# Reading a minibinder's interface with a nucleotidyltransferase domain

The starting design was a 70-residue minibinder that laid two helices against its target, a nucleotidyltransferase domain-containing protein. All complexes described here were modeled, and all binding outcomes are predictions rather than measurements.

Target sequence: MVPSEDRYHRLWRSIYNVLTHQGLKISRVAKAGSRAKQQYRPDSDMDIIFAVVGDPSKREFYPKLIKVMNDNFRTEHVYPGDSYNVVHIDFIRGGKFVLVLLTEKEFDNQHGQNIEYRRDNL

Starting binder: MPPGMTPAEVRAKKKILRELLAFFLRQMRKYARLAKKNKGNKRKFKRYKKIYRGMKGWFNWLKEQYRLLN

Co-folded model of the target and the binder:
Amino acid sequence: MVPSEDRYHRLWRSIYNVLTHQGLKISRVAKAGSRAKQQYRPDSDMDIIFAVVGDPSKREFYPKLIKVMNDNFRTEHVYPGDSYNVVHIDFIRGGKFVLVLLTEKEFDNQHGQNIEYRRDNL
Amino acid sequence: MPPGMTPAEVRAKKKILRELLAFFLRQMRKYARLAKKNKGNKRKFKRYKKIYRGMKGWFNWLKEQYRLLN
Repeated sequence: MVPSEDRYHRLWRSIYNVLTHQGLKISRVAKAGSRAKQQYRPDSDMDIIFAVVGDPSKREFYPKLIKVMNDNFRTEHVYPGDSYNVVHIDFIRGGKFVLVLLTEKEFDNQHGQNIEYRRDNL
Repeated sequence: MPPGMTPAEVRAKKKILRELLAFFLRQMRKYARLAKKNKGNKRKFKRYKKIYRGMKGWFNWLKEQYRLLN
């Protein structure tokens, strides 16, 4: 089943809360990729970017991140992307996330059609 | 003993690493089984092998971090 936009919104908020509880400081959130460009199918991945205070590319954190996602959500697959700042999440009840962690400077240097979520939604 | 760490800090970090090692070993086993189960589906087989290799890479890196604490 393909999640609604509302369900995708609730999922990234839950991910935000879990990661914050683990000590990750997330200052900004944006939708990216095909969904942000409005060039998507209903079954397209949800690409979500978190701006993280510090350096999210550190290898120490990412194995914990994979485990934390696996332990806290009903997932079919949680696996690393091609870089240390990307996690793929396939939920059991449908939906695919690509979670990207960027520094605040990297987030500010983003170009194109990303849609930043308002501060009051954090 | 790594410089700048107390024995208690080393024990705590080793415990975290052991938990992560156990987790990634279970993930490797899961994706090895999924790949074997799906040998007749070329796309799924390649996908699960790729995920397996990623999990193995993390497992090997964690093993080295554990060794470095000795």

From the binder's first helix, Leu20, Phe23 and Phe24 covered a target helix around Pro63, Ile66 and Lys67. From its second, Trp58, Trp61 and Leu62 gathered around the start of that same target helix. Binder Tyr31, Tyr48, Ile51 and Met55 faced a neighboring target strand bearing His77 and Tyr79. Each variant was compared with its parent, the best design up to that point.

## The target's strand and helix

The first variant combined E19Q and Y31H. Glu19 had grazed target Lys67, while Tyr31 had rested against target His77 and hydrogen-bonded to it. The predicted outcome for binding was a steep decline. His31 kept the hydrogen bond but not the packing, and Gln19 made no lasting contact. Lost packing or lost charge attraction could have been responsible.

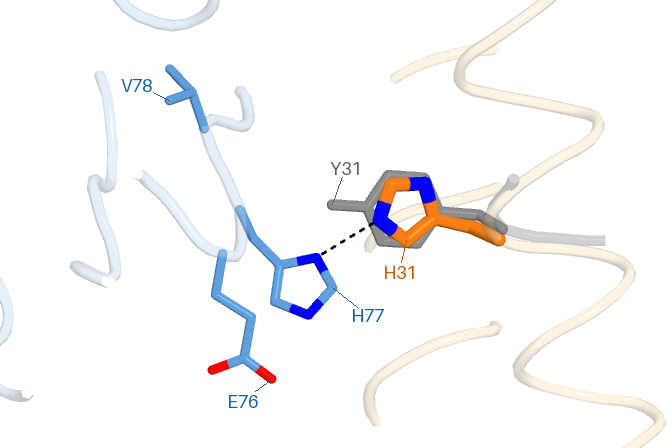
Y31H is shown near target Glu76, His77 and Val78, with the old side chain gray, the new one orange and target residues blue. These views use one predicted model apiece and draw its polar contacts as dashes; some don't hold up in repeat predictions, and the text doesn't count them.

L20E and I51F replaced a leucine lying against target Pro63 and Lys67 and an isoleucine touching target Tyr79. In the model, the pair seemed to diminish affinity greatly. The binder could not be placed reliably, so any explanation is tentative: a carboxylate may have suited the nonpolar patch poorly, or the ring may have crowded the strand.

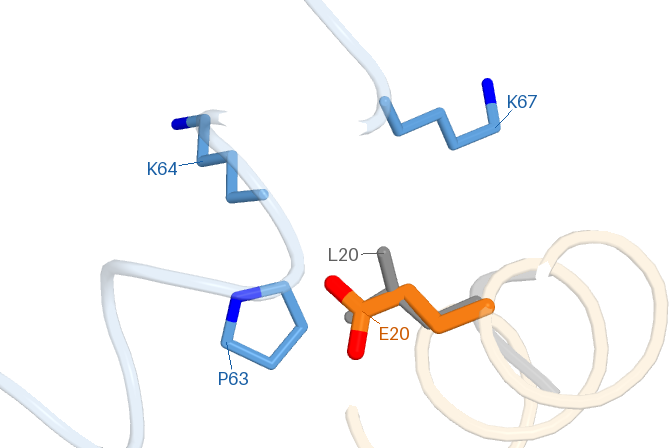
L20E is shown with target Pro63, Lys64 and Lys67.

R47K and Y48N altered an arginine salt-bridged to target Asp90 and a tyrosine resting on target His77. Placed in the parent, they shifted predicted binding favorably. Lys47 kept the salt bridge and leaned on target Tyr79, though it approached the like-charged target Lys96. Asn48 only brushed His77, while binder Leu20 gained contact with target Lys64. The added packing may have helped, but neither change could be credited alone. Both were carried forward.

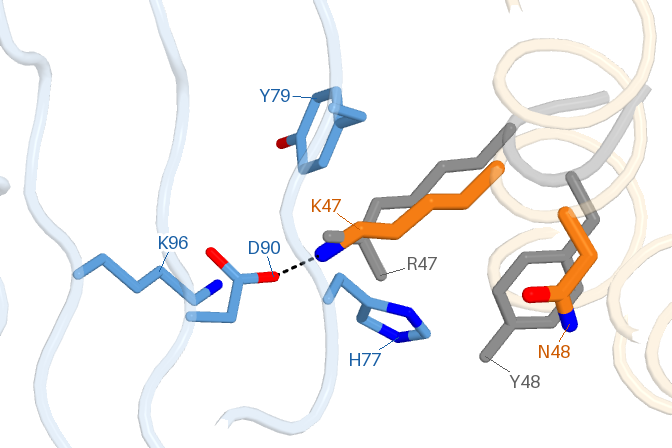
R47K and Y48N are shown with target His77, Tyr79, Asp90 and Lys96.

## Around the target's Pro63 and Lys67

E19D shortened the glutamate near target Lys67, and L20F enlarged the leucine covering target Pro63, Lys64 and Lys67. Adding them was expected to make binding much weaker. Asp19 had no stable partner, and Phe20 touched the same residues as leucine had. A rigid ring may have fitted less well, though the contacts did not show why the drop was so large.

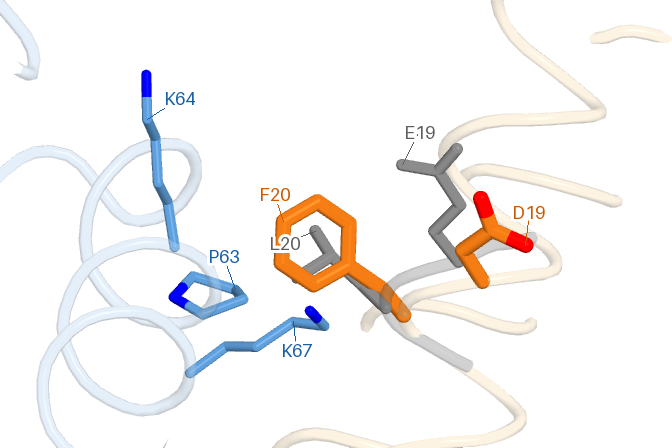
L20F and E19D are shown with target Pro63, Lys64 and Lys67.

N48D and L62A changed an asparagine just reaching target His77 and a leucine seated against target Pro63. In silico, affinity fell far below the parent's. Asp48 remained marginal and binder Lys47 picked up contact with His77, but Ala62 no longer held Pro63. Uncovering the proline's nonpolar ring was a plausible cost.

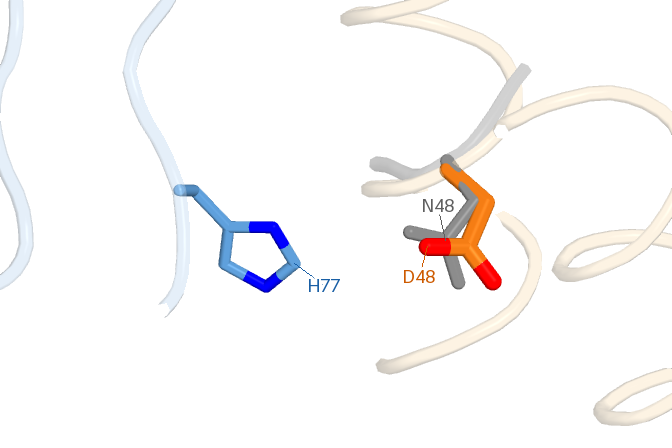
N48D is shown with target His77.

Phe23 had spanned target Ile66, Lys67 and Asn70, and Lys30 had skimmed target Glu76. Should the binder carry F23L and K30N, the prediction ran, its affinity would fall sharply. Leu23 no longer reached Asn70, and Asn30 lost touch with the target. Both side chains were probably too short to cover the same ground.

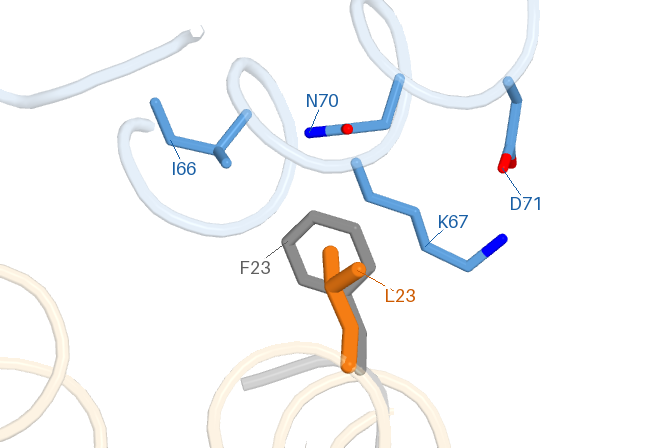
F23L is shown with target Ile66, Lys67, Asn70 and Asp71.

Next came K47G and L62D. Lys47 had engaged target Tyr79 and Asp90, and Leu62 had covered target Pro63. The computed outcome was a large decline, and the model found no trustworthy arrangement for the complex. Glycine tends to destabilize helices, and aspartate put charge at a nonpolar contact, so either could have contributed.

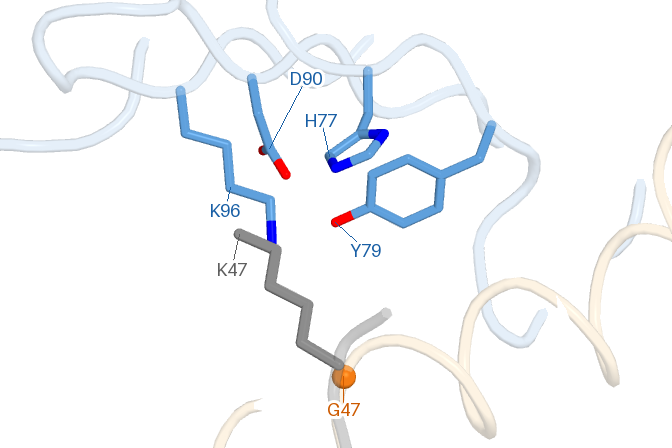
K47G is shown with target His77, Tyr79, Asp90 and Lys96.

## Around the target's His77

Y31T replaced the tyrosine that packed and hydrogen-bonded with target His77, while N48Y returned tyrosine to a position where asparagine scarcely met that histidine. Together they appeared to enhance predicted affinity. Thr31 kept both interactions, and Tyr48 lay against His77 again. Elsewhere on the binder, Gln27 hydrogen-bonded to the backbone of target Val78, Leu34 reached His77, and Met55 reached target Pro80.

The compact threonine may have let the first helix settle closer to the strand. The gain came even though binder Lys47 lost target Tyr79 and Asp90, and binder Lys13 lost a salt bridge to target Glu60. This variant became the parent, carrying Y31T and R47K relative to the start.

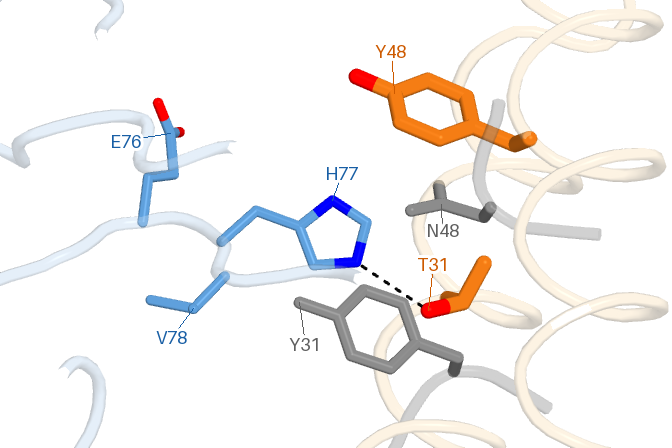
Y31T and N48Y are shown with target Glu76, His77 and Val78.

K30R and T31Y changed a lysine hydrogen-bonded to the backbone of target Glu76 and the threonine holding target His77. In the parent, they shifted modeled binding unfavorably. Both new residues preserved those interactions, and binder Lys47 regained target Asp90, but the contacts from binder Gln27 and Leu34 disappeared. This fitted the idea that tyrosine at 31 held the helix away, although Arg30 may have played a part.

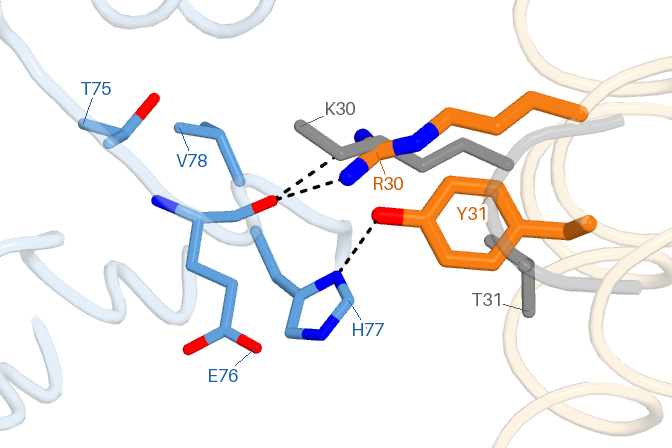
T31Y and K30R are shown with target Thr75, Glu76, His77 and Val78.

L20F and Y48N replaced the leucine on target Pro63 and Lys67 and the tyrosine on target His77. Adding them was predicted to weaken binding greatly. Phe20 additionally touched target Lys64, Asn48 hydrogen-bonded to His77, and binder Lys47 recovered target Tyr79 and Asp90. However, binder Gln27 and Thr31 let go of the strand. Since Asn48 had featured in an earlier gain and Phe20 in an earlier loss, the ring was the likelier cause.

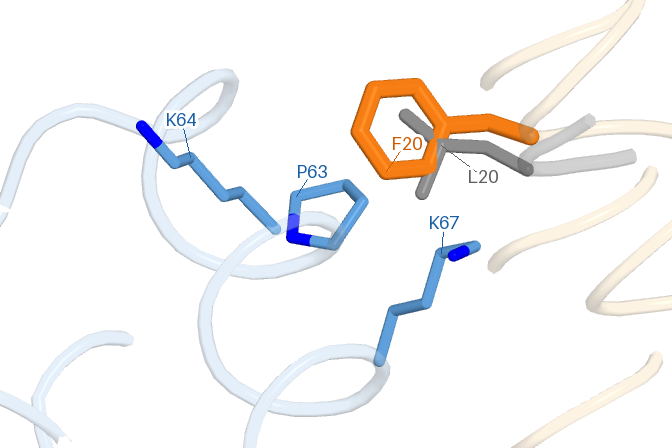
L20F is shown with target Pro63, Lys64 and Lys67.

## The hydrophobic center and its rim

Phe24 had touched target Pro63, and Trp58 had nestled among target Arg59, Tyr62, Pro63, Pro80 and Tyr84. With F24W and W58R, computed affinity dropped far below the parent's, and the binder's position became uncertain. Arginine probably could not replace the broad indole in this largely nonpolar hollow, and Trp24 may have added crowding.

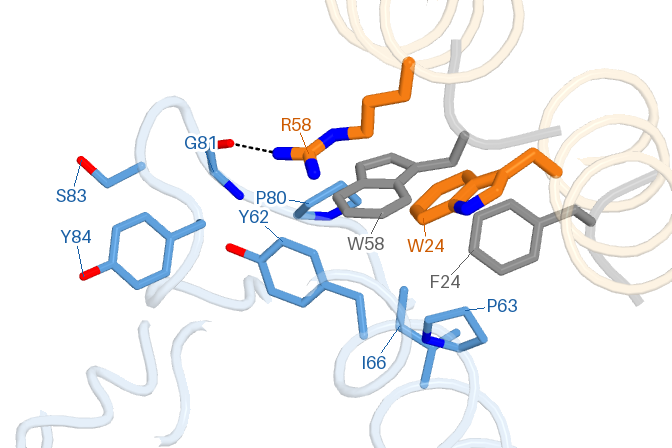
W58R and F24W are shown with target Tyr62, Pro63, Ile66, Pro80 and Tyr84.

F23M and M55F exchanged the ring over target Ile66, Lys67 and Asn70 and the methionine against target Tyr79 and Pro80. A binder carrying both was expected to lose much of its affinity. Met23 missed Asn70, as leucine had. Phe55 kept its partners, but binder Gln27 lost its backbone hydrogen bond and Thr31 its packing. The added bulk may have nudged the binder off the strand.

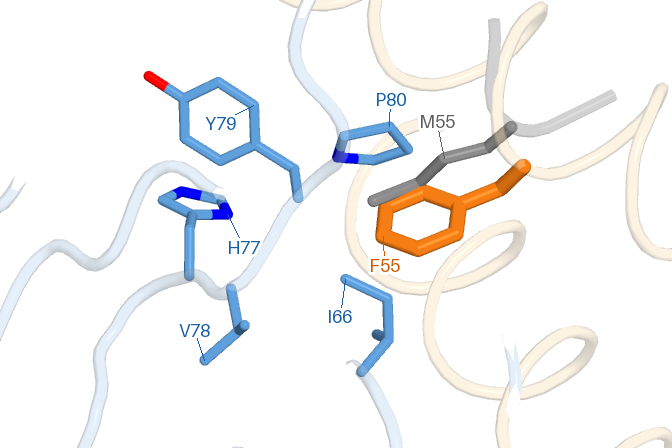
M55F is shown with target Ile66, His77, Val78, Tyr79 and Pro80.

E19D was then paired with I51T. Glu19 had grazed target Lys67, and Ile51 had bridged target His77 and Tyr79. The predicted outcome was a decline. Asp19 still brushed Lys67, whereas Thr51 kept only Tyr79. The smaller, more polar threonine probably covered the strand less well.

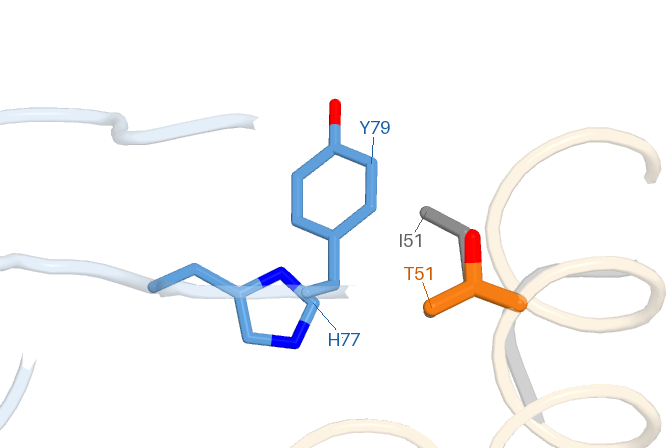
I51T is shown with target His77 and Tyr79.

F23W and T31E altered the phenylalanine across target Ile66, Lys67 and Asn70 and the threonine beside target His77. They seemed to diminish modeled affinity severely. Trp23 retained its predecessor's partners, but Glu31 kept only the hydrogen bond, and binder Gln27 and Leu34 lost their contacts. As with tyrosine, a longer residue at 31 may have prevented a close approach, though the tryptophan could not be ruled out.

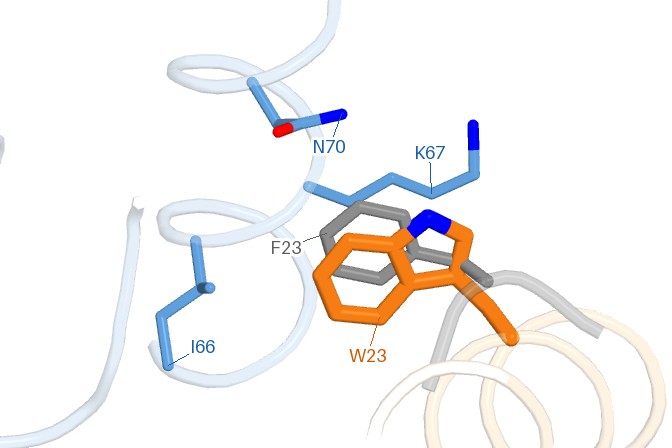
F23W is shown with target Ile66, Lys67 and Asn70.

I51L and L62V reshaped the isoleucine on target His77 and Tyr79 and the leucine on target Pro63. Placed in the parent, they shifted predicted binding strongly for the worse. No dependable complex emerged, leaving no contacts to explain the loss. Both residues stayed hydrophobic, which suggested that branching or reach also mattered.

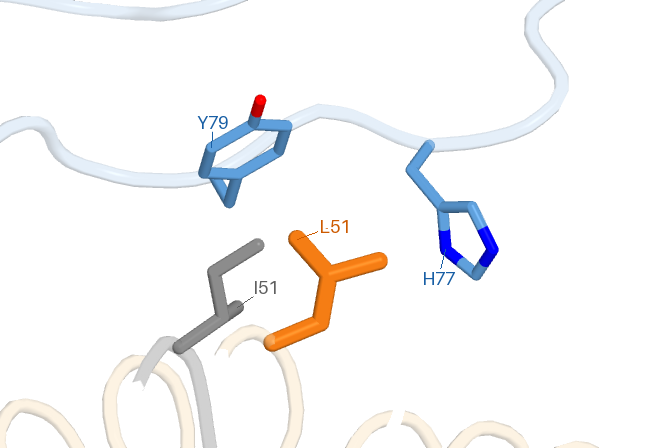
I51L is shown with target His77 and Tyr79.

F24Y and Y48W enlarged the rings touching target Pro63 and His77, respectively. Adding them was expected to make binding far weaker. Tyr24 hydrogen-bonded to the Pro63 backbone, and Trp48 extended to target Tyr79. Binder Gln27 and Lys30 also met His77, and Trp61 met Pro63, but Leu20 left Pro63 and Thr31 lost its packing. The new contacts apparently came at the expense of the existing fit.

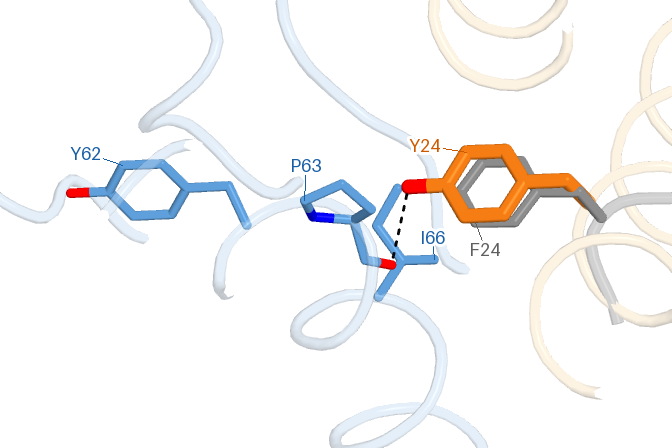
F24Y is shown with target Tyr62, Pro63 and Ile66.

F24M and K30F replaced the ring on target Pro63 and the lysine bonded to the backbone of target Glu76. In silico, affinity declined steeply relative to the parent. Met24 moved to target Tyr62, and Phe30 lay against Glu76 and His77 without the hydrogen bond. A new salt bridge from binder Glu19 to target Lys67 apparently could not offset the lost interactions.

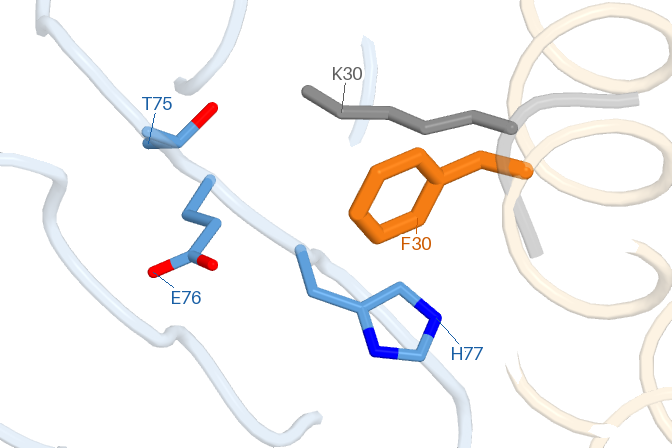
K30F is shown with target Thr75, Glu76 and His77.

Phe23 had covered target Ile66, Lys67 and Asn70, and Ile51 target His77 and Tyr79. Should the binder carry F23Y and I51W, its affinity was predicted to fall a long way. The modeled placement was unreliable, as with Phe51 and Leu51. Tryptophan may have overfilled a closely fitted site, but the hydroxyl of Tyr23 was not tested separately.

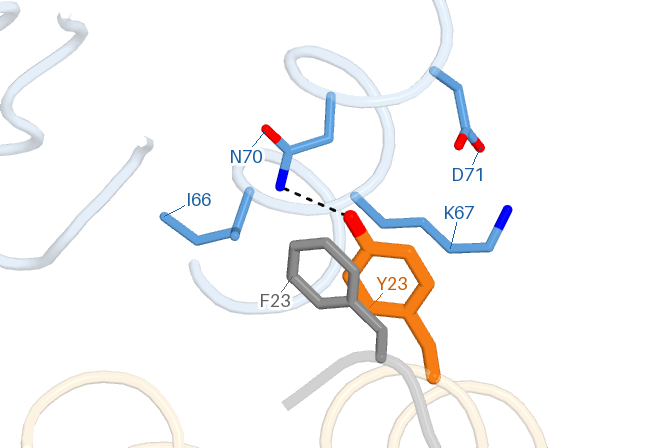
F23Y is shown with target Ile66, Lys67, Asn70 and Asp71.

## What this target wants from a binder

The best design overall differed from the start by Y31T and R47K. It was predicted to bind better, and its interface was modeled with confidence.

Final binder: MPPGMTPAEVRAKKKILRELLAFFLRQMRKTARLAKKNKGNKRKFKKYKKIYRGMKGWFNWLKEQYRLLN

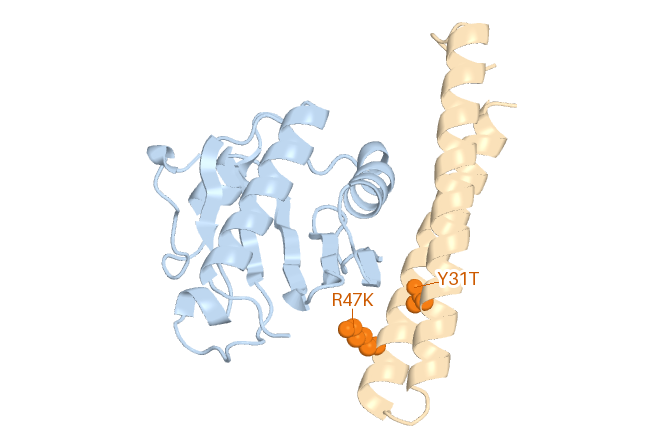
The whole final complex is shown with the target pale blue, the binder pale orange and the side chains that differ from the start as orange spheres.

Because changes came in pairs, the preference at any single position remains an inference. On the target's helix, the predictions favored closely fitted nonpolar side chains: binder Leu20, Phe24 and Leu62 around Pro63, Phe23 reaching from Ile66 to Asn70, and Trp58 between Tyr62, Pro63, Pro80 and Tyr84.

Along the target's strand, they favored a small hydrogen-bonding residue, binder Thr31, at His77, with Leu34 and Tyr48 alongside. Binder Ile51 and the flexible Met55 covered Tyr79, while Gln27 and Lys30 supplied hydrogen bonds to the strand's backbone. Lysine suited binder position 47, although the best design did without its salt bridge to target Asp90.

The predictions disfavored charge at binder positions 20, 58 and 62, shorter side chains at 23 and 62, and added bulk at 20, 24, 51 and 55. They also disfavored replacing Thr31 with anything longer, and trading the close fit around target Pro63 and His77 for extra contacts.